# Interface mutations in an antibody Fv against a protein disulfide oxidoreductase

A loop tryptophan immediately before a Cys-x-x-Cys motif marks this site on the target, a protein disulfide oxidoreductase from Klebsiella pneumoniae. All structures and binding effects are computed, and none has been tested experimentally.

Target: MDYFRQPALPQNVSATSLQTLDGRTLDLNAISQQKPLLLYVWATWCGVCRYTTPSVASLAADGGNVLTVALRSGDNVTLEKWLTRKKLALPTVNDPSGQLARQWDIQVTPTLVVISQGEVKSVTTGWTSSWGMRLRLWLASW

Starting Fv: VH: EVTLKESGPALVKPTQTLTLTCTFSGFSLSSSTDIVGWIRQPPGKALEWLANIVSKDLKVYNPSLKNRLTISKDTSKNQVVLTMTNMDPVDTATYYCARERNGEFDVWGQGTMVTVSS VL: DIQMTQSPSSLSASVGDRVTITCLASEDDPLSLAWYQQKPGKAPKLLIYAASTLASGVPSRFSGSGSGTDYTLTISSLQPEDFATYYCQQSTSPYTTFGGGTKVEIK

Folding the sequences together gives this model.
């Protein structure tokens, strides 16, 4: 029976500055203001992520508000190459040392965090269907 | 340390159903990064992937065998169970369970030999 | 239906030889390409993943290369413990396929 635990995120989400692979600086509080954000923590070595990441990509392609964090998946050049070869056009923050995941107390991949107006609304670990992701985002808009 | 071990009958008669159990330790399947898969190998022949269990709601089967395979898990016992129906002598093989990490199987059980014979 | 073609099916070589095994993958996806070593009576062991990355503890005489659909496993100087059967494997969503294997024998 696996331990399930909601990750702790910084209380002041507006103070967290994240940089995407393409050089944009993002603030979790700011990007979750207009509609709920799906924060997706994954890794290139994660078996379950092989099945979850395509659903996240589909959600993003449909206009969903998505940011991904790649955990211990190599440096920026390696990760960009990986994403390009897999044809994954996802806004991505690299966490090559795992420092962000440790700050957020995220110990399992995949982890899906729904954030609205800077507040965590739900946390799911393990495989989640495309419908499950969309439902959680929809519920968080209320 | 990650380990996996297969268990089940060594001999099965044609048309019978084979049930194999993989008992593992060092990781968990509930909220785990890791997946367990089953691979078989007839004597002197190539490896053939059978199935992966991703979650209780998502299971993936080799398309050529999907009508004969069922995979399930018991996370409280750290076990994965594979069932294969309508066994035939051509299904004689060593059956392995293994941990899958994004397409590659990095830790394997020792395998269990299953002979299908009258 | 994904089919992996591996060649040769067997080869004989001497200790110290350079050995090359090829795998024709069904898709141009080197990140899904892995190599395994299997000794008689033993389970397979992961050697290489993502076409060219050595798994932990694998000697540096093993290397993987290739792109497109053509992939190669090379043993730069064959050692006595390298006599085994080698399998390539490609994982595509959602399935996994192994090549037919290459048996490497001592001459």
């Amino acid at each position: 029976m696996d331990y399930f635990r909601q990750p702790a995120l910084p209380q002041n989400v507006s103070a967290t500055s994240l940089q995407t692979l393409d050089g944009r600086t993002l603030d979790l509080n700011a990007i979750s203001q207009q509609k709920p954000l799906l924060l997706y923590v994954w890794a290139t070595w994660c078996g379950v992520c092989r099945y979850t990441t395509p659903s996240v990509a589909s959600l993003a392609a449909d206009g969903g508000n998505v940011l991904t964090v790649a955990l211990r998946s190599g440096d920026n050049v390696t990760l960009e190459k990986w994403l390009t070869r897999k044809k994954l056009a996802l806004p991505t923050v690299n966490d090559p040392s795992g420092q962000l995941a440790r700050q957020w107390d995220i110990q399992v991949t995949p982890t899906l965090v729904v954030i609205s107006q800077g507040e965590v609304k739900s946390v799911t670990t393990g495989w989640t269907s495309s419908w499950g992701m969309r439902l959680r985002l929809w519920l968080a808009s209320w | 340390e990650v380990t996996l071990k297969e268990s089940g009958p060594a001999l099965v008669k044609p048309t019978q159903t084979l049930t194999l159990t993989c008992t593992f330790s060092g990781f968990s399947l509930s909220s785990s990064t890791d997946i367990v898969g089953w691979i078989r190998q007839p004597p002197g022949k190539a490896l053939e992937w059978l199935a992966n269990i991703v979650s209780k709601d998502l299971k993936v089967y080799n398309p050529s065998l999907k009508n004969r395979l069922t995979i399930s898990k018991d996370t409280s016992k750290n076990q994965v169970v594979l069932t294969m129906t309508n066994m035939d002598p051509v299904d004689t093989a060593t059956y392995y369970c293994a941990r899958e990490r994004n397409g590659e199987f990095d830790v394997w059980g020792q395998g269990t030999m299953v002979t299908v014979s009258s | 239906d994904i089919q992996m073609t591996q060649s040769p099916s067997s080869l004989s070589a001497s200790v110290g030889d350079r050995v090359t095994i090829t795998c024709l993958a069904s898709e141009d996806d080197p990140l899904s390409l892995a190599w395994y070593q299997q000794k008689p009576g033993k389970a397979p062991k992961l050697l290489i993943y993502a076409a060219s990355t050595l798994a932990s503890g694998v000697p540096s005489r093993f290397s993987g290369s290739g792109s497109g659909t053509d992939y190669t496993l090379t043993i730069s100087s064959l050692q006595p413990e390298d006599f085994a059967t080698y399998y390539c494997q490609q994982s595509t969503s959602p399935y996994t396929t192994f090549g037919g294997g290459t048996k490497v024998e001592i001459k």

Numbering is sequential along each chain. Antibody residues carry H: (heavy) or L: (light), and target residues have no prefix. The parent sequence is the best design so far.

Initially, CDR-H1 covers the stretch from Trp45 to Val48, CDR-H2 lies against Tyr51 and Trp127, CDR-H3 meets Trp45 and Arg50, and CDR-L1 faces the helical residues Trp82, Arg85 and Lys86.

## Trial 1

Modeling places H:S28E, H:T33I and H:V54M together far below the parent sequence, with no reliable binding mode. In the parent, H:Ser28 lacks stable contacts, H:Thr33 makes backbone hydrogen bonds with Gly47 and Val48, and H:Val54 nestles against Val48, Tyr51 and Trp127. Larger side chains may crowd this close fit.

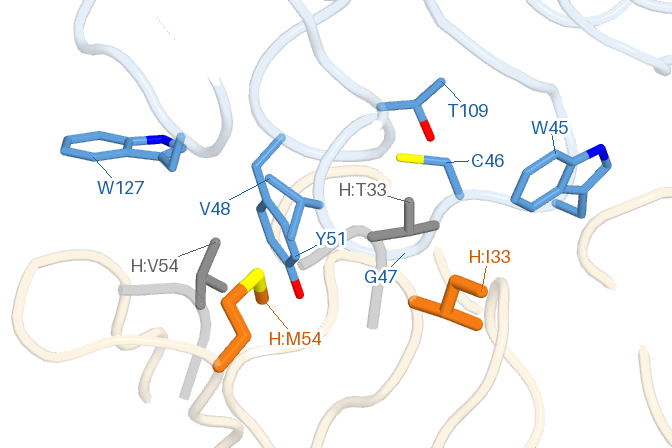
H:T33I and H:V54M are shown near Trp45, Val48, Tyr51 and Trp127, with old side chains gray, new ones orange and target residues blue. Dashes in these pictures mark polar contacts in a single prediction; some don't hold up in repeat predictions, and the text doesn't count them.

## Trial 2

H:R101K, L:D29T and L:S91G amount to a predicted loss for binding. H:Lys101 gives up the arginine's packing against Trp45, neutral L:Thr29 cannot keep the Lys86 salt bridge, and L:Gly91, like serine, only grazes Arg50. The antibody also shifts, leaving the individual effects unclear.

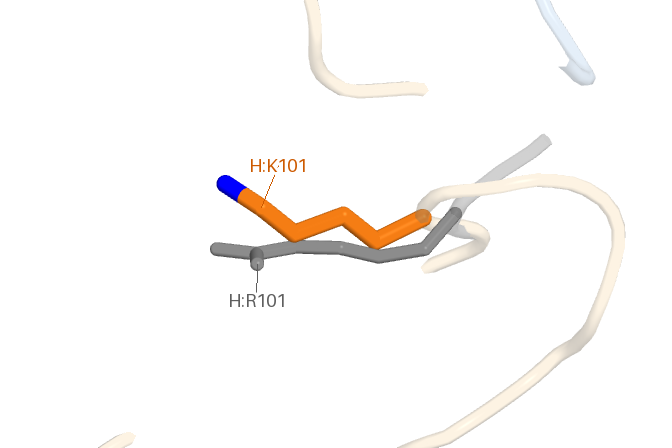
H:R101K is shown with the old binder superposed on the new pose.

## Trial 3

With H:V60I, L:L31F and L:T92S, the antibody is expected to bind about as before, so the parent stands. H:Ile60 still meets Tyr51. L:Phe31 trades Trp82 and Arg85 for Pro54 and a backbone hydrogen bond to Lys86, while L:Ser92 loses one to Arg50. These exchanges may cancel.

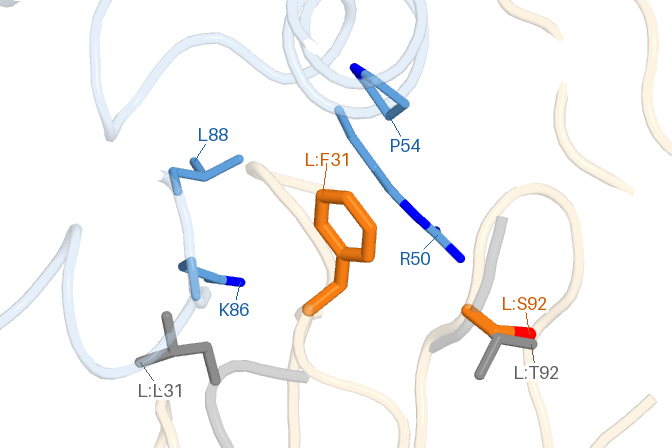
L:L31F and L:T92S are shown near Arg50, Pro54 and Lys86, with the old binder superposed on the new pose.

## Trial 4

For H:S32G, H:E100R and H:R101Y, the prediction is strongly unfavorable, and no dependable complex emerges. H:Ser32 has only marginal contacts in the parent, whereas H:Glu100 pairs with Arg50 and H:Arg101 rests on Trp45. Reversing the charge opposite Arg50 is a plausible cause, though it is not tested alone.

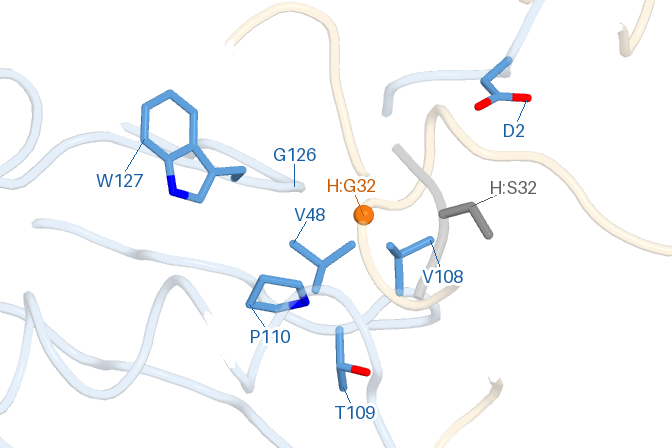
H:S32G is shown on the earlier pose near Val48, Thr109 and Trp127.

## Trial 5

H:G103R is modeled roughly level with the parent sequence and is not kept. Where this CDR-H3 glycine brushes Arg50, arginine packs against Trp45 and hydrogen-bonds to the Thr44 backbone. Its positive charge lies near Arg50 and Lys86, which may offset those gains.

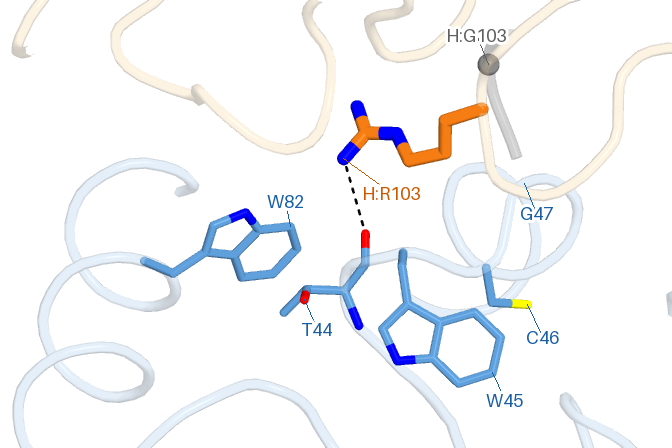
H:G103R is shown near Thr44, Trp45 and Trp82, with the old binder superposed on the new pose.

## Trial 6

H:V60T represents a computed loss for binding. Both side chains contact Tyr51 from CDR-H2, but threonine replaces a methyl with a hydroxyl, probably a poorer partner for the aromatic ring. Elsewhere, contacts with Thr44, Cys46 and Gly47 lapse.

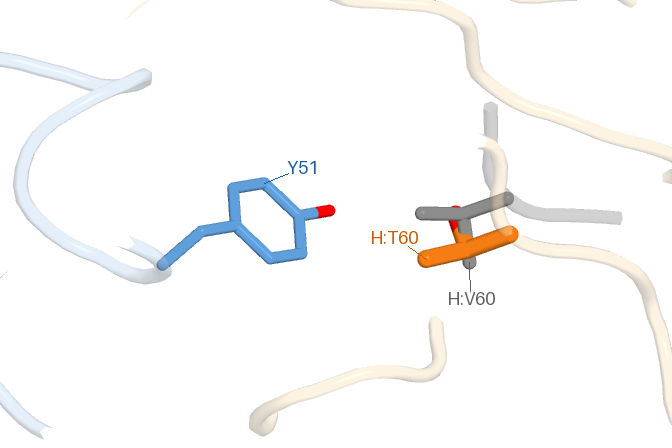
H:V60T is shown beside Tyr51.

## Trial 7

With H:G103L, the antibody is predicted to bind more tightly, and this variant becomes the parent sequence. Leucine lies against Trp45, Gly47 and Arg50, apparently filling space left by glycine without arginine's charge penalty. L:Asp29 gains a salt bridge to Arg85, although CDR-H1 surrenders contacts with Cys46 and Gly47.

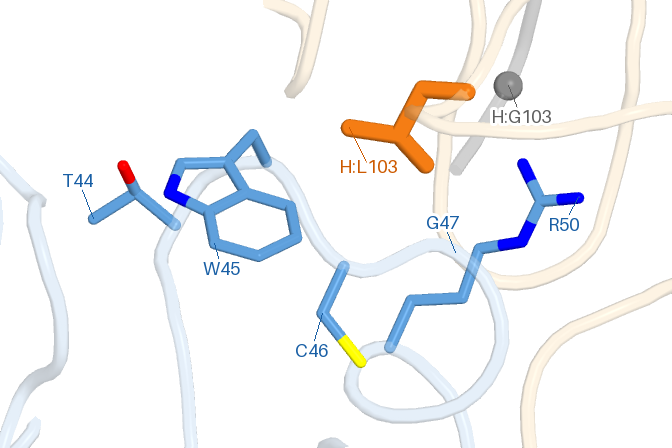
H:G103L is shown near Trp45, Gly47 and Arg50, with the old binder superposed on the new pose.

## Trial 8

For H:I35M with H:L58I, the computed effect is strongly unfavorable, and the antibody cannot be placed reliably. In the parent, H:Ile35 touches Val48 and H:Leu58 contacts Tyr51 and Trp127. Both replacements remain hydrophobic, suggesting that shape matters at one or both positions.

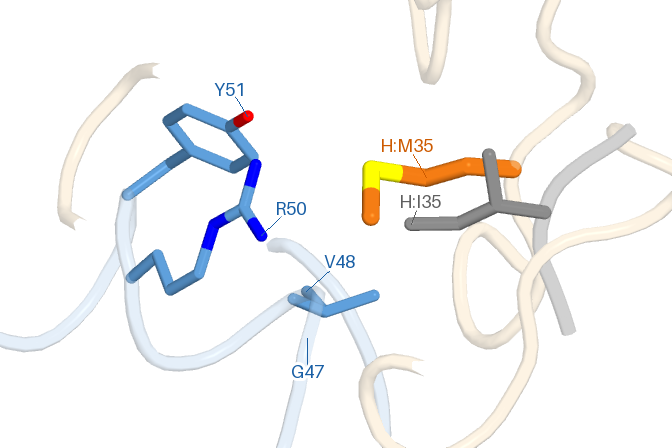
H:I35M is shown near Val48, Arg50 and Tyr51.

## Trial 9

Modeling puts H:S32G with L:L31F above the parent sequence, and both are carried forward. H:Gly32 replaces serine's glancing contacts with a backbone hydrogen bond to Trp127, perhaps through greater flexibility. L:Leu31 contacts Arg50, Trp82 and Lys86, whereas phenylalanine settles against Thr44, Ser73, Thr78 and Trp82. Each mutation appears earlier in a set that brings no gain, so context seems important.

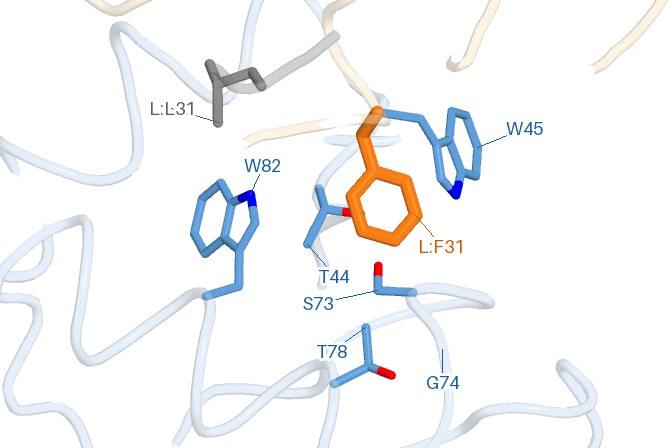
L:L31F is shown near Thr44, Thr78 and Trp82, with the old binder superposed on the new pose.

## Trial 10

H:I35V, L:D29Q and L:S91E bring a large predicted loss, with no trustworthy binding mode. Valine shortens a side chain touching Val48, glutamine removes the charge paired with Lys86, and glutamate adds bulk where serine skims Arg50. Any of these could contribute.

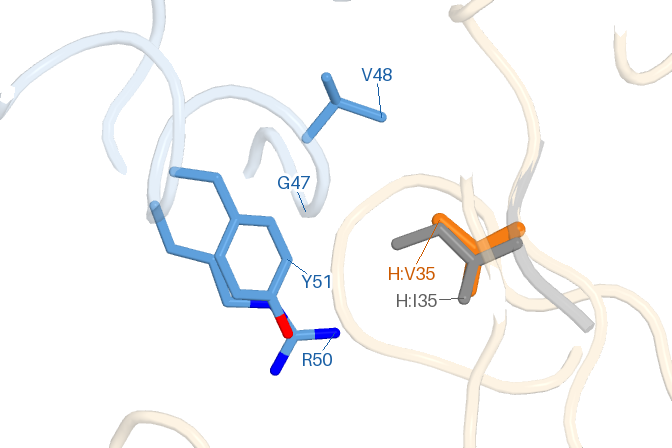
H:I35V is shown near Val48, Arg50 and Tyr51.

## Trial 11

With H:I35L, H:K56E and H:E104R, tighter binding is expected, and all three enter the parent sequence. H:Leu35 touches Val48 more lightly than isoleucine does, and neither charge-reversed position has stable target contacts before or after. H:Asp57 gains a hydrogen bond to Trp127, but the contacts otherwise leave the improvement unexplained.

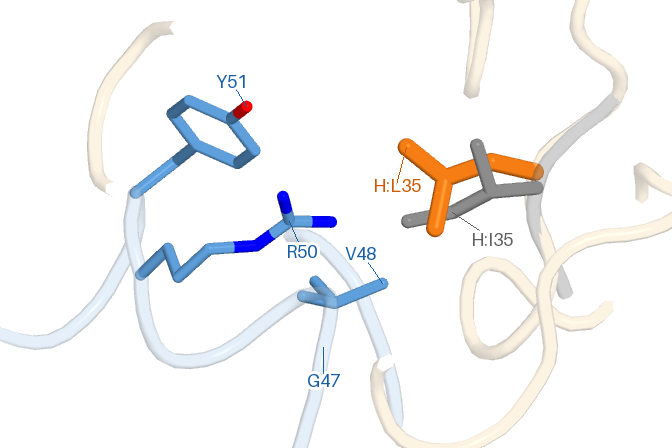
H:I35L is shown near Val48, Arg50 and Tyr51.

## Trial 12

For L:S93W, the prediction is essentially neutral, and serine stays. This CDR-L3 position extends its reach from Arg50 alone to include Thr53, Pro54, Trp82, Lys86 and Leu88. The contacts do not reveal why the broader packing brings no benefit.

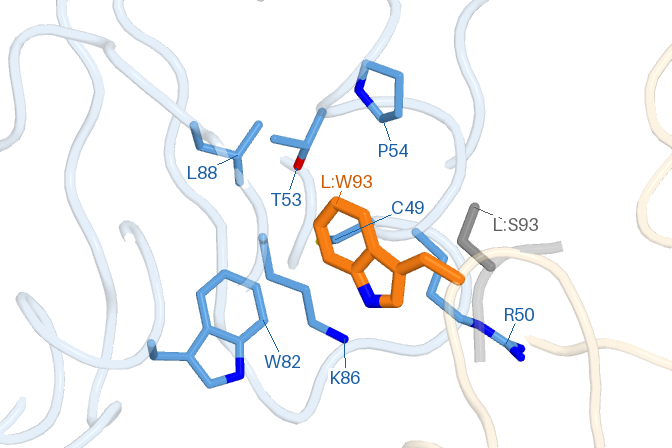
L:S93W is shown near Arg50, Pro54, Trp82 and Lys86.

## Trial 13

Modeling places L:D29F below the parent sequence. Aspartate hydrogen-bonds to Trp82 and forms a salt bridge with Lys86, whereas phenylalanine finds no lasting partner. Neighboring L:Glu27, L:Asp28 and L:Phe31 also lose contacts, suggesting that the aspartate anchors CDR-L1 to this basic patch.

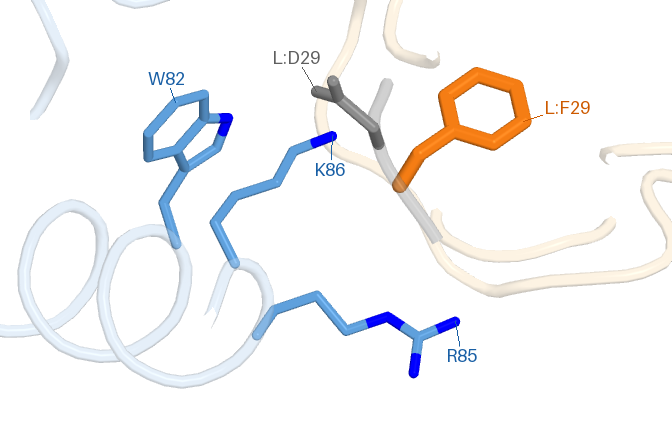
L:D29F is shown near Trp82, Arg85 and Lys86.

## Trial 14

H:N102T with L:D29S is a computed loss for binding. H:Thr102 preserves asparagine's packing against Trp45, but L:Ser29 forfeits the bonds to Trp82 and Lys86. The missing carboxylate is the likelier cause, consistent with the other replacements of L:Asp29.

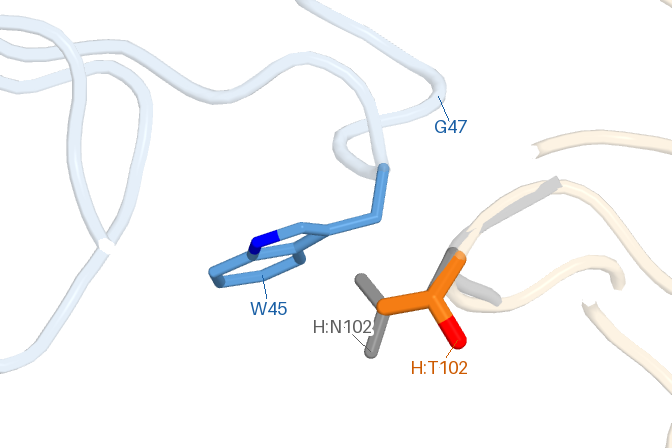
H:N102T is shown beside Trp45 and Gly47.

## Trial 15

With H:S31D, H:V54Y and L:S91G, the antibody is predicted to bind much more loosely. H:Asp31 loses serine's faint contacts with Arg5, Thr125 and Gly126, while L:Gly91 gains a backbone hydrogen bond to Arg50. H:Tyr54 still meets Val48 and Trp127, yet H:Gly32, H:Ser55 and H:Asp57 lose their hydrogen bonds to Trp127. The bulky ring may disturb that network.

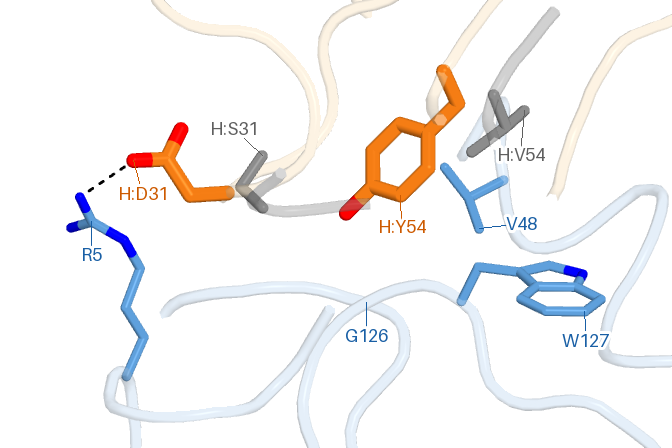
H:V54Y and H:S31D are shown near Arg5, Val48, Gly126 and Trp127.

## Final design and site preferences

The best design comes from trial 11 and carries H:S32G, H:I35L, H:K56E, H:G103L, H:E104R and L:L31F. It has a confidently modeled interface and is predicted to bind far better than the starting Fv.

Final Fv: VH: EVTLKESGPALVKPTQTLTLTCTFSGFSLSSGTDLVGWIRQPPGKALEWLANIVSEDLKVYNPSLKNRLTISKDTSKNQVVLTMTNMDPVDTATYYCARERNLRFDVWGQGTMVTVSS VL: DIQMTQSPSSLSASVGDRVTITCLASEDDPFSLAWYQQKPGKAPKLLIYAASTLASGVPSRFSGSGSGTDYTLTISSLQPEDFATYYCQQSTSPYTTFGGGTKVEIK

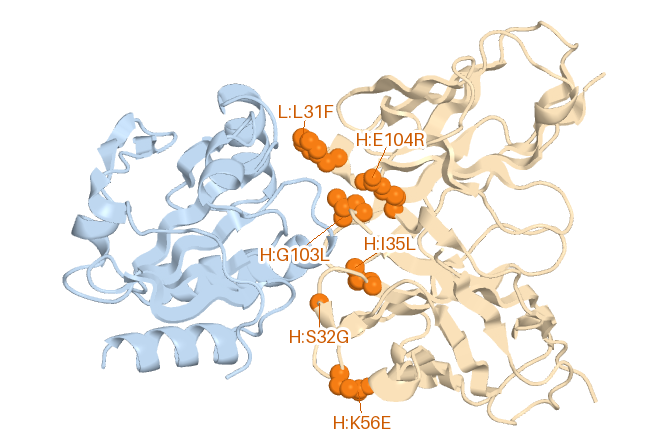
The final complex is shown with the target pale blue, the binder pale orange and mutated side chains as orange spheres.

The predictions favor hydrophobic packing around the cysteine motif, with acidic partners for the nearby basic residues. Leucine at H:103 covers Trp45 and its neighbors and is the only gain isolated to one mutation. H:Val54, H:Leu58 and H:Val60 offer aliphatic surfaces to Val48, Tyr51 and Trp127, while H:Gly32, H:Ser55 and H:Asp57 hydrogen-bond to Trp127. H:Glu100 pairs with Arg50. In CDR-L1, L:Glu27, L:Asp28 and L:Asp29 engage Arg85 and Lys86, and aromatic L:Phe31 lies against Trp82.

The models disfavor removing the L:Asp29 carboxylate or placing polar threonine at H:60. Combined mutations suggest, less certainly, avoiding bulk at H:54 and positive charge at H:100. Extra contact alone, as with tryptophan at L:93, does not ensure tighter predicted binding.